Side-chain replacements at the nanobody interface of a Caldithrix hydrogenase maturation protease

This site poses a mixed chemical problem. Its centre is a greasy helical surface that rewards close packing by nonpolar side chains, yet acidic and basic residues are set into and around it, and polar loops border it. A binder must bury the greasy part without leaving the charges unanswered. The target is a hydrogenase maturation protease from Caldithrix, a member of a family that trims the hydrogenase large subunit during its assembly. All structures and outcomes described here are computed, and no experiment stands behind them.

Target sequence: MIKIIGLGNALRGDDCVGLHILEGLRKAEFKRPVDIIEAGSDAFLLLEHLLAPEPLIIVDCAELGKEPGTFIKLRISEENLPEAAAGISLHGFSFAETYQMARKMGSSPNCTVFGIQPKSIEFNSDLSFEVKRNIPLIIDAIVEEVNAYEPEKDSDH

Starting nanobody sequence: QVQLVESGGGLVQAGGTLKLSCAASGSLSSFPGMAWYRQAPGKQRELVASIFDDGSTDYADSVKGRFTISKDNAENTLYLRMNSLKPEDTAVYYCKALENEGGPNLFYWGQGTQVTVSS

Predicted complex (target, then binder):
Amino acid sequence: MIKIIGLGNALRGDDCVGLHILEGLRKAEFKRPVDIIEAGSDAFLLLEHLLAPEPLIIVDCAELGKEPGTFIKLRISEENLPEAAAGISLHGFSFAETYQMARKMGSSPNCTVFGIQPKSIEFNSDLSFEVKRNIPLIIDAIVEEVNAYEPEKDSDH
Amino acid sequence: QVQLVESGGGLVQAGGTLKLSCAASGSLSSFPGMAWYRQAPGKQRELVASIFDDGSTDYADSVKGRFTISKDNAENTLYLRMNSLKPEDTAVYYCKALENEGGPNLFYWGQGTQVTVSS
């Protein structure tokens, strides 16, 4: 079962975008079952899922140097190694540090990150218009990722 | 199978101090990560503090500066020292341990200990 994990801080403007996207994903139709998990700022919960074998989709804000509300999709896999994880500048809580800890514990997490460019992550601010207006497009991209997912063959047991 | 047992909860006045303990039936060296969670009535369970083998710690914003997580490998015990307690800290407090040795479960939960802070 694919897990979709939203990260972010509800009190810090666009840093809560992952949580808002999760709200929309709970209303979306998927061609396969998903588990939608609000991890927020809980690094220990994120680590729990990174250590599990299920494929992950991570939704968080990320500093991309792009227009606010744009996003990237980056697949992180054993073949791409920690260099790919270390090259992502994700805002909010320490995805990269938590990923590296899972690696040290022997996990090869199968995860894809949807990183959304914030405009502002100031304390006590709401989602910016530029980020908010793009949420439907990001939700569609995540639904497509889930629906197109092809599990790798389990020949390495 | 690993068992985690919390103790040290109770009733305390606002501004007071408590120290929670979580005793493990196995060696803490089997747990590269441990954490305290809490659940207030009608709320979801939330992370309070975590500690890892490399000595790194993390705290919820609501408790930072007031609570201290620590562990004692010789005693197989995780601790949470809670200072300057507020009525908002009233909750059942749970111990959680990450295990990284091929058991049937990667994570274990304790049964919880009640903390009540009166105003």

Numbering runs sequentially along each chain, not by an antibody scheme. On the target, Phe44, Leu47, Leu51, Met101 and Met105 form the greasy surface; Asp42, Glu48, Glu97 and Lys104 supply charge, and a loop runs from His91 to Ser94. In the starting nanobody, Phe52 of CDR2 and Lys96, Leu98 and Phe107 of CDR3 cover much of the helical surface, while Pro32 of CDR1 rests against target Met105. Each variant below is compared with the current lead, the best design up to that point.

The first variant carries K96H, in CDR3. Lys96 lies against target Phe44 and forms a salt bridge with target Glu48. Should K96H be adopted, the target is predicted to be held much more weakly, so the lead stays. The model finds no trustworthy placement for His96. A likely reason is that histidine, largely uncharged at neutral pH, answers Glu48 poorly.

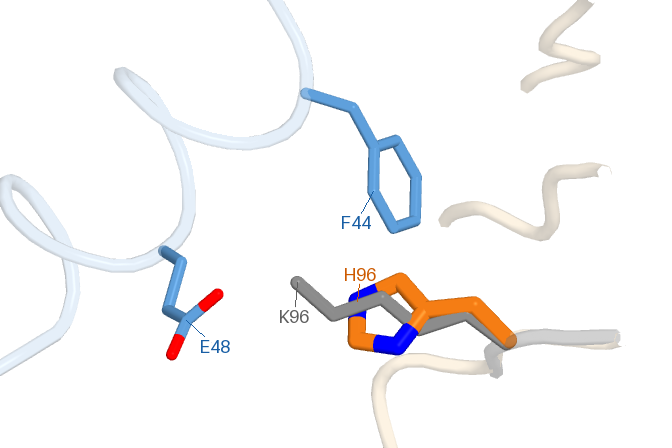
Close-up of K96H near target Phe44 and Glu48, with the old side chain gray, the new one orange and the target's residues blue. Only one of the repeated predictions is pictured each time, with dashes for its possible hydrogen bonds; the description keeps to bonds found in a majority of the models.

The next variant puts K96S at the same position, where lysine's contacts are with target Phe44 and Glu48. If we introduce K96S, what we will see, by prediction, is far looser binding, and the lead is kept. Again no reliable pose emerges. Serine is short and uncharged, so it probably cannot replace the salt bridge.

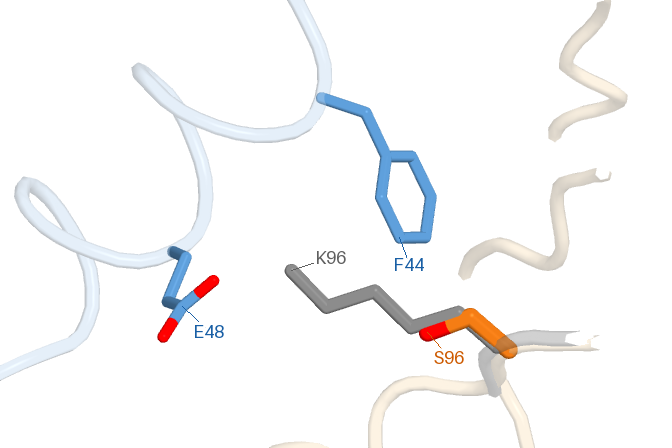
Close-up of K96S near target Phe44 and Glu48.

P32F changes CDR1, where Pro32 touches target Met105. Entry for P32F: relative to the current lead, predicted binding deteriorates, and the replacement is dropped. Phe32 reaches Met101, Lys104 and Met105 of the target, and binder Leu98 gains Leu47. However, binder Phe52 loses Leu47, Asn100 loses Met105 and Leu106 loses Leu51. The larger ring may gain local contact at the expense of packing elsewhere.

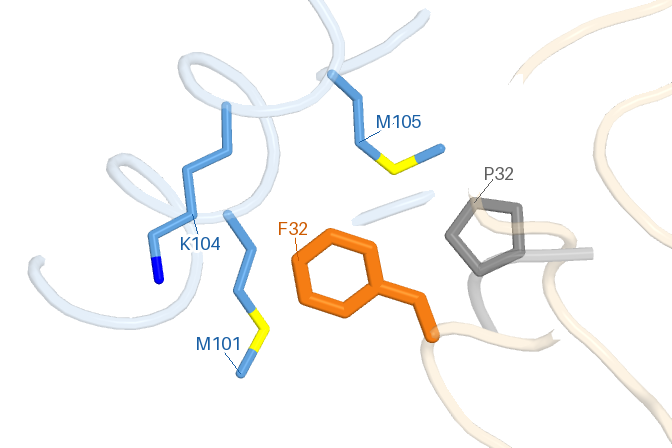
Close-up of P32F near target Met101, Lys104 and Met105.

K96R returns to the lysine that pairs with target Glu48 and lies on Phe44. With K96R, predicted binding holds steady; the replacement is not carried forward. Arg96 keeps both contacts, although binder Asn100 and Leu106 lose theirs with Met105 and Leu51. The preserved positive charge plausibly explains why arginine is tolerated.

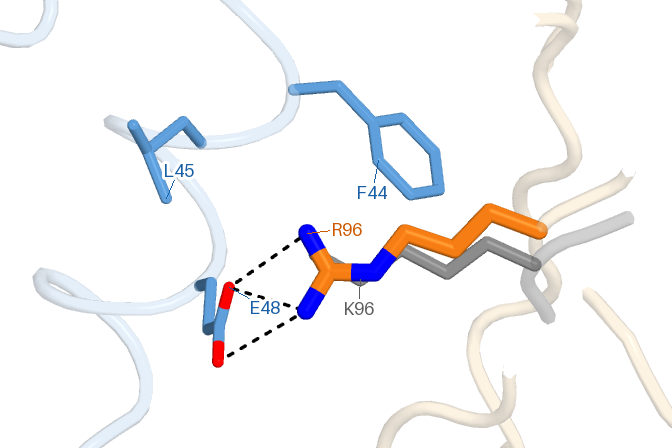
Close-up of K96R near target Phe44, Leu45 and Glu48.

F52Y alters CDR2, where Phe52 packs against target Phe44, Leu47 and Met101. Should F52Y be adopted, the target is predicted to be held more tightly, and this variant becomes the current lead. Tyr52 keeps all three contacts and adds Met105, while binder Asp54 gains a salt bridge with target Lys104. Some CDR3 packing is lost: Asn100 on Met105, and Leu106 and Phe107 on Leu51. Tyrosine probably suits the site because it retains the aromatic ring.

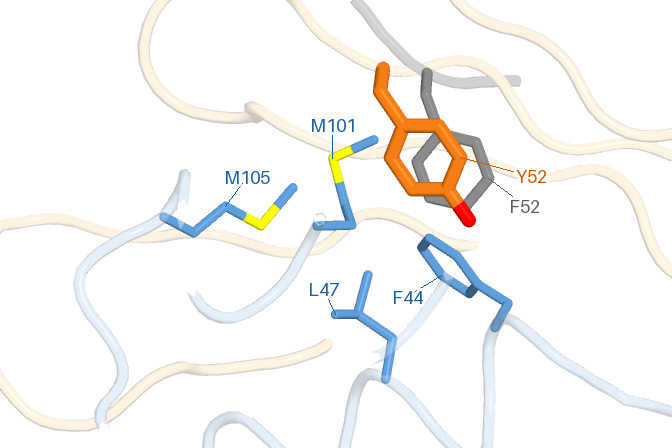
Close-up of F52Y near target Phe44, Leu47, Met101 and Met105.

P32L is now placed on the F52Y lead, with Pro32 still against target Met105. If we introduce P32L, what we will see, by prediction, is looser binding, so the lead is unchanged. Leu32 still touches Met105, but the salt bridge between binder Asp54 and target Lys104 disappears. Leucine is more flexible than proline, which may disturb the neighbouring loops.

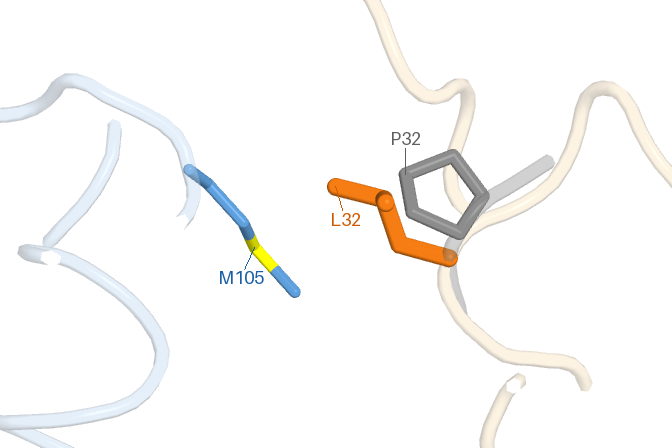
Close-up of P32L near target Met105.

The following variant combines P32K with Y52R. Pro32 touches target Met105; Tyr52 covers Phe44, Leu47, Met101 and Met105. Entry for P32K with Y52R: relative to the current lead, predicted binding deteriorates sharply, and neither replacement is kept. No dependable pose is found for either new residue. Two added positive charges probably fit poorly beside greasy residues and target Lys104, though the pair cannot be separated.

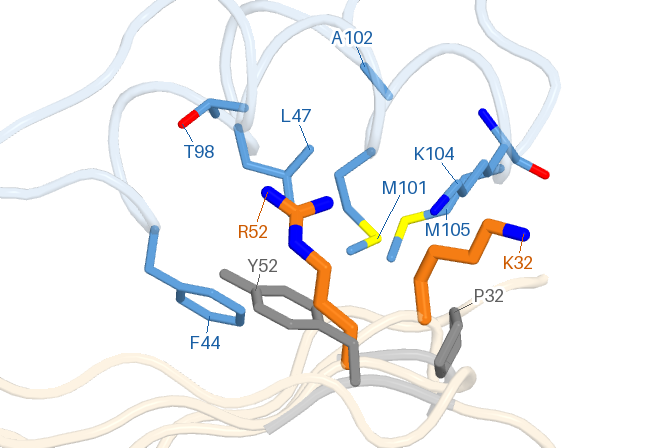
Close-up of P32K and Y52R near target Phe44, Leu47, Met101, Lys104 and Met105.

P32I is paired with F107M, in CDR3. Pro32 contacts target Met105, and Phe107 lies on Phe44 and Glu48. With P32I and F107M together, predicted binding weakens, and the lead stands. Ile32 touches Leu51 as well as Met105, but Met107 keeps only a marginal contact with Glu48 and loses Phe44. Loss of the aromatic ring at 107 may contribute; the pair leaves each share unknown.

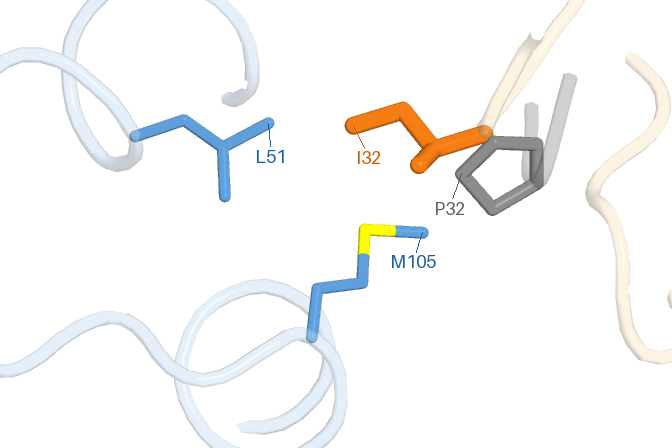
Close-up of P32I near target Leu51 and Met105.

M34W, in CDR1, comes with D58E, in CDR2. Met34 has only slight contact with target Phe44, and Asp58 only slight contact with Ala43. Should M34W and D58E be adopted, the target is predicted to be held more tightly, and both are carried forward. Trp34 makes no more contact than methionine did. Glu58 packs on Phe93 and Ser94, and its side chain hydrogen-bonds to the backbone of Ser94. Binder Leu47 gains Ala43 and Phe93, and Ala60 gains Phe93. Glutamate's extra length plausibly helps it reach the loop, but the pair does not prove which replacement matters.

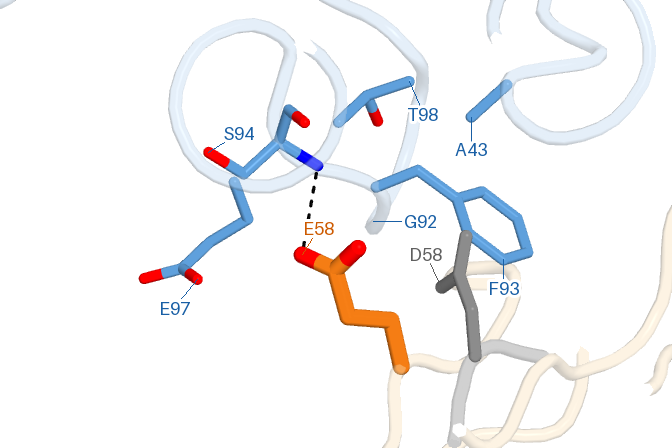
Close-up of D58E near target Ala43, Gly92, Phe93, Ser94 and Glu97.

P32L appears again, this time with N105H in CDR3. Pro32 touches target Met105, and Asn105 lies on Leu51. If we introduce P32L and N105H, what we will see, by prediction, is looser binding; the lead is retained. His105 keeps Leu51 and its side chain adds a hydrogen bond to the backbone of Met105, while Leu32 still meets Met105. Yet Glu58 loses its hydrogen bond to Ser94, binder Leu47 loses Ala43 and Ala60 loses Phe93. The local gain apparently does not offset these losses.

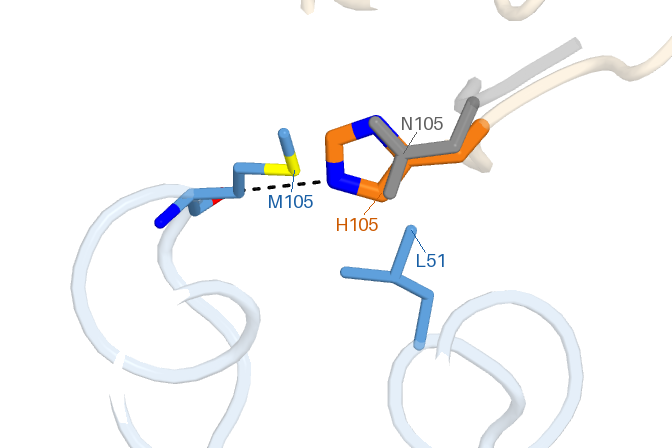
Close-up of N105H near target Leu51 and Met105.

D53S replaces a CDR2 residue with no steady contact to the target. Entry for D53S: relative to the current lead, predicted binding deteriorates sharply, and aspartate stays. Ser53 also makes no steady contact, and the only listed loss is that of binder Asn105 on target Leu51. The contacts do not adequately explain so large a drop.

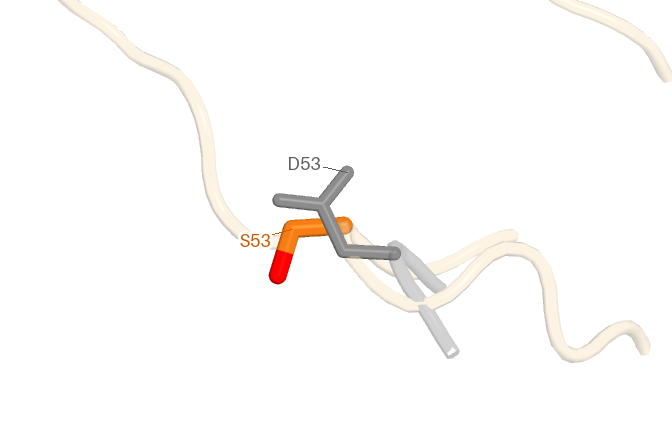
Close-up of D53S, with no target residue close enough to be drawn.

P32L is next tested alone on the lead carrying Tyr52, Trp34 and Glu58, where Pro32 touches target Met105. With P32L, predicted binding weakens greatly, and proline is kept. Leu32 still meets Met105, but Glu58 no longer hydrogen-bonds to Ser94. As before, the loss of proline's rigidity is a plausible cause.

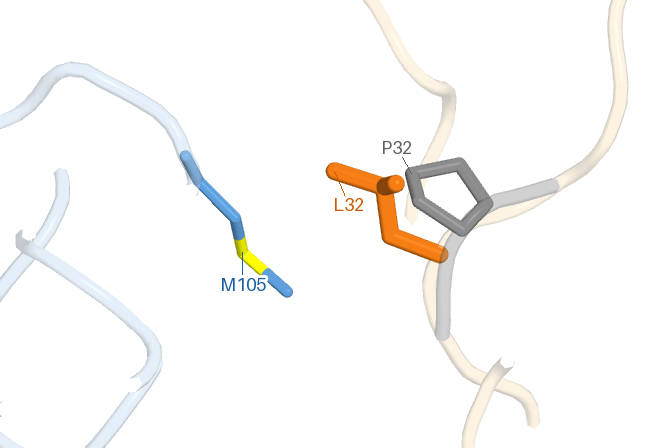
Close-up of P32L near target Met105, in the lead carrying Trp34 and Glu58.

P32L is then joined by W34M, which restores the starting residue at 34. Pro32 contacts target Met105, and Trp34 only grazes Phe44. Should P32L and W34M be adopted, the target is predicted to be held much more weakly, so neither is kept. Leu32 and Met34 make the same contacts as the residues they replace. Binder Leu98 gains Phe44 and Leu47, but binder Leu47 loses Ala43 and Phe93, and Glu58 loses its hydrogen bond to Ser94. Restoring methionine evidently does not rescue P32L in the model.

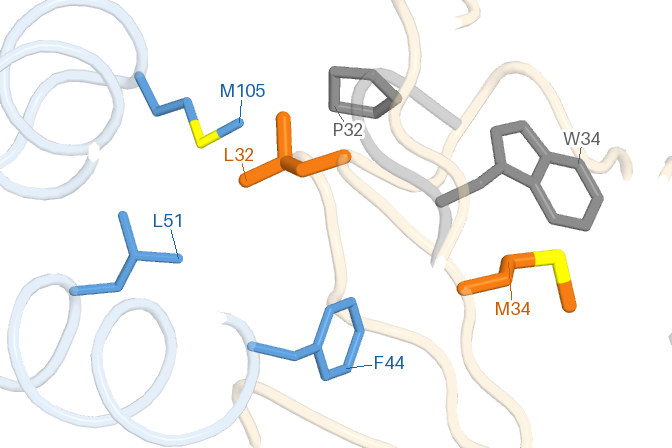
Close-up of P32L and W34M near target Phe44, Leu51 and Met105.

E58D is combined with N100L, in CDR3. Glu58 holds target Phe93 and Ser94, while Asn100 has slight contact with Met105. If we introduce E58D and N100L, what we will see, by prediction, is looser binding, and the lead remains. Leu100 packs on Met105, but Asp58 retreats to a faint contact with Ala43. Binder Leu47 loses Ala43 and Phe93, and Ala60 loses Phe93. Aspartate has the same charge but is shorter, which probably costs it the loop; the pairing leaves some doubt.

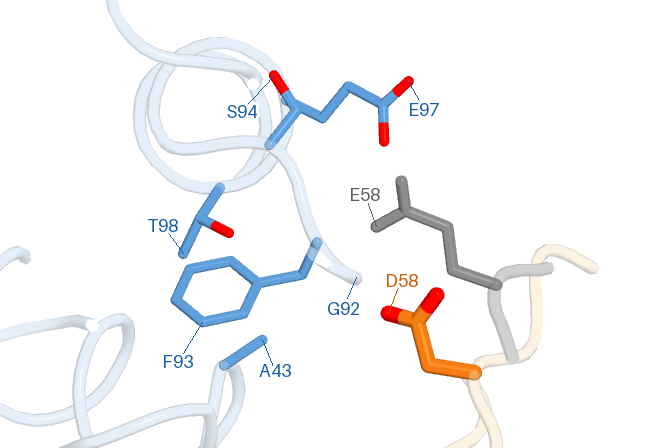
Close-up of E58D near target Ala43, Gly92, Phe93, Ser94 and Glu97.

E58Q is combined with W34T. Glu58 again contacts target Phe93 and Ser94, and Trp34 grazes Phe44. Entry for W34T with E58Q: relative to the current lead, predicted binding deteriorates, and both are set aside. Gln58 keeps Phe93 but loses Ser94, and Thr34 still only grazes Phe44. Binder Ser50 gains Phe44 and Asn100 gains a hydrogen bond to the backbone of Met105, whereas binder Leu47 loses Ala43, Ala60 loses Phe93 and Asp61 loses a backbone hydrogen bond with His91. Glutamine's missing charge may matter, but the two replacements are not separated.

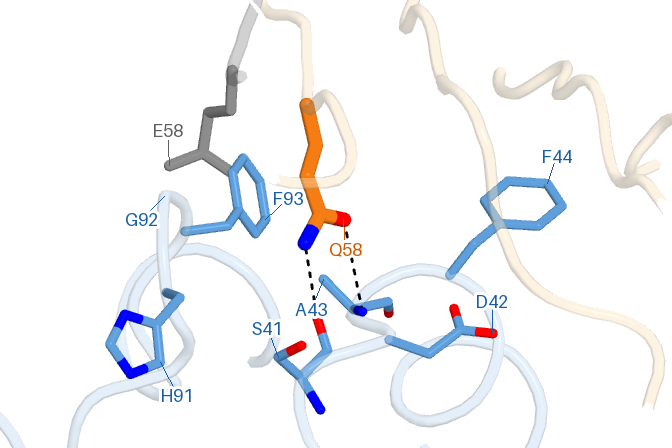
Close-up of E58Q near target Ala43, His91, Gly92 and Phe93.

S56T changes a CDR2 residue that only skims target Met101. With S56T, predicted binding holds steady, and serine is retained. Thr56 skims Glu97 instead. Both side chains are small and polar, and so slight a contact probably has little influence.

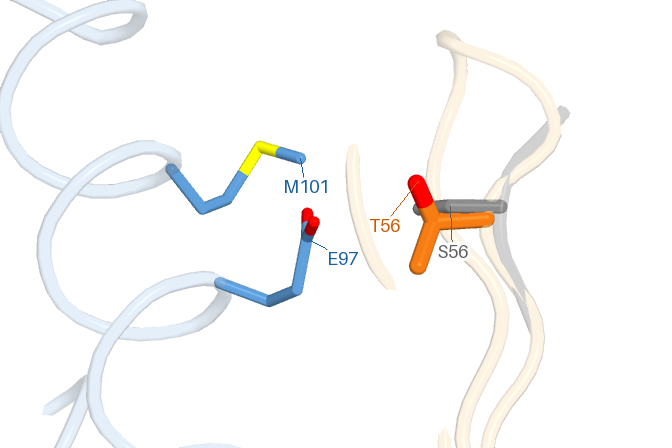
Close-up of S56T near target Glu97 and Met101.

L98T replaces a CDR3 leucine that packs on target Leu51 and Met105. Should L98T be adopted, the target is predicted to be held much more weakly, and leucine stays. The model gives no credible placement for Thr98. Threonine is smaller and more polar, so it probably fills this greasy spot poorly.

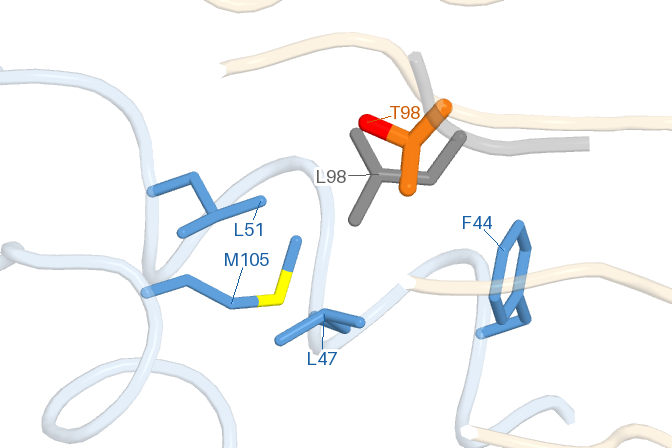
Close-up of L98T near target Phe44, Leu47, Leu51 and Met105.

The overall best design is therefore the starting nanobody with F52Y, M34W and D58E. Its binding is predicted to be far better than the start's, with moderate confidence in the modelled interface.

Final nanobody sequence: QVQLVESGGGLVQAGGTLKLSCAASGSLSSFPGWAWYRQAPGKQRELVASIYDDGSTEYADSVKGRFTISKDNAENTLYLRMNSLKPEDTAVYYCKALENEGGPNLFYWGQGTQVTVSS

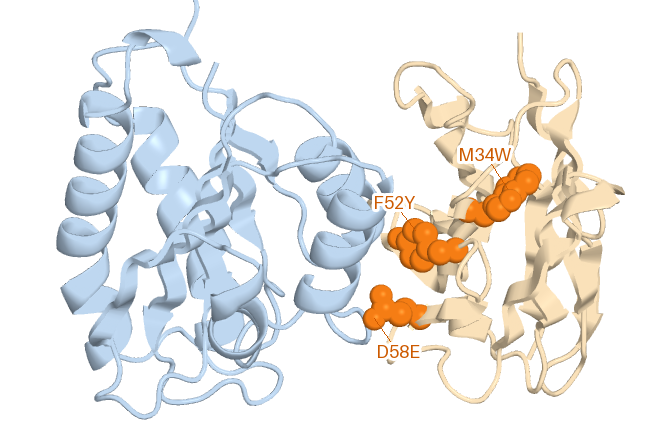
The whole final complex, with the target pale blue, the binder pale orange and the side chains that differ from the start shown as orange spheres.

Taken together, the predictions favor a binder that covers the target's greasy helices while answering its charges. Position 96 needs a long, positively charged side chain facing Glu48: lysine and arginine serve equally, histidine and serine do not. Position 98 favors leucine against Leu51 and Met105, and threonine is to be avoided. Position 52 wants an aromatic ring, with tyrosine preferred to phenylalanine; arginine fails there, though only alongside P32K. Position 32 favors proline, since phenylalanine and leucine each weaken predicted binding alone, and isoleucine and lysine do no better in pairs.

At position 58, glutamate looks best for reaching Phe93 and Ser94, but every test there came with a second replacement. Phenylalanine at 107 seems worth keeping, with the same reservation, and the value of tryptophan at 34 is unresolved. Position 56 accepts serine or threonine. Asp53 should stay even though its contacts do not show why. More broadly, a new local contact is a poor guide by itself, because several variants gain one and are still predicted to bind less well.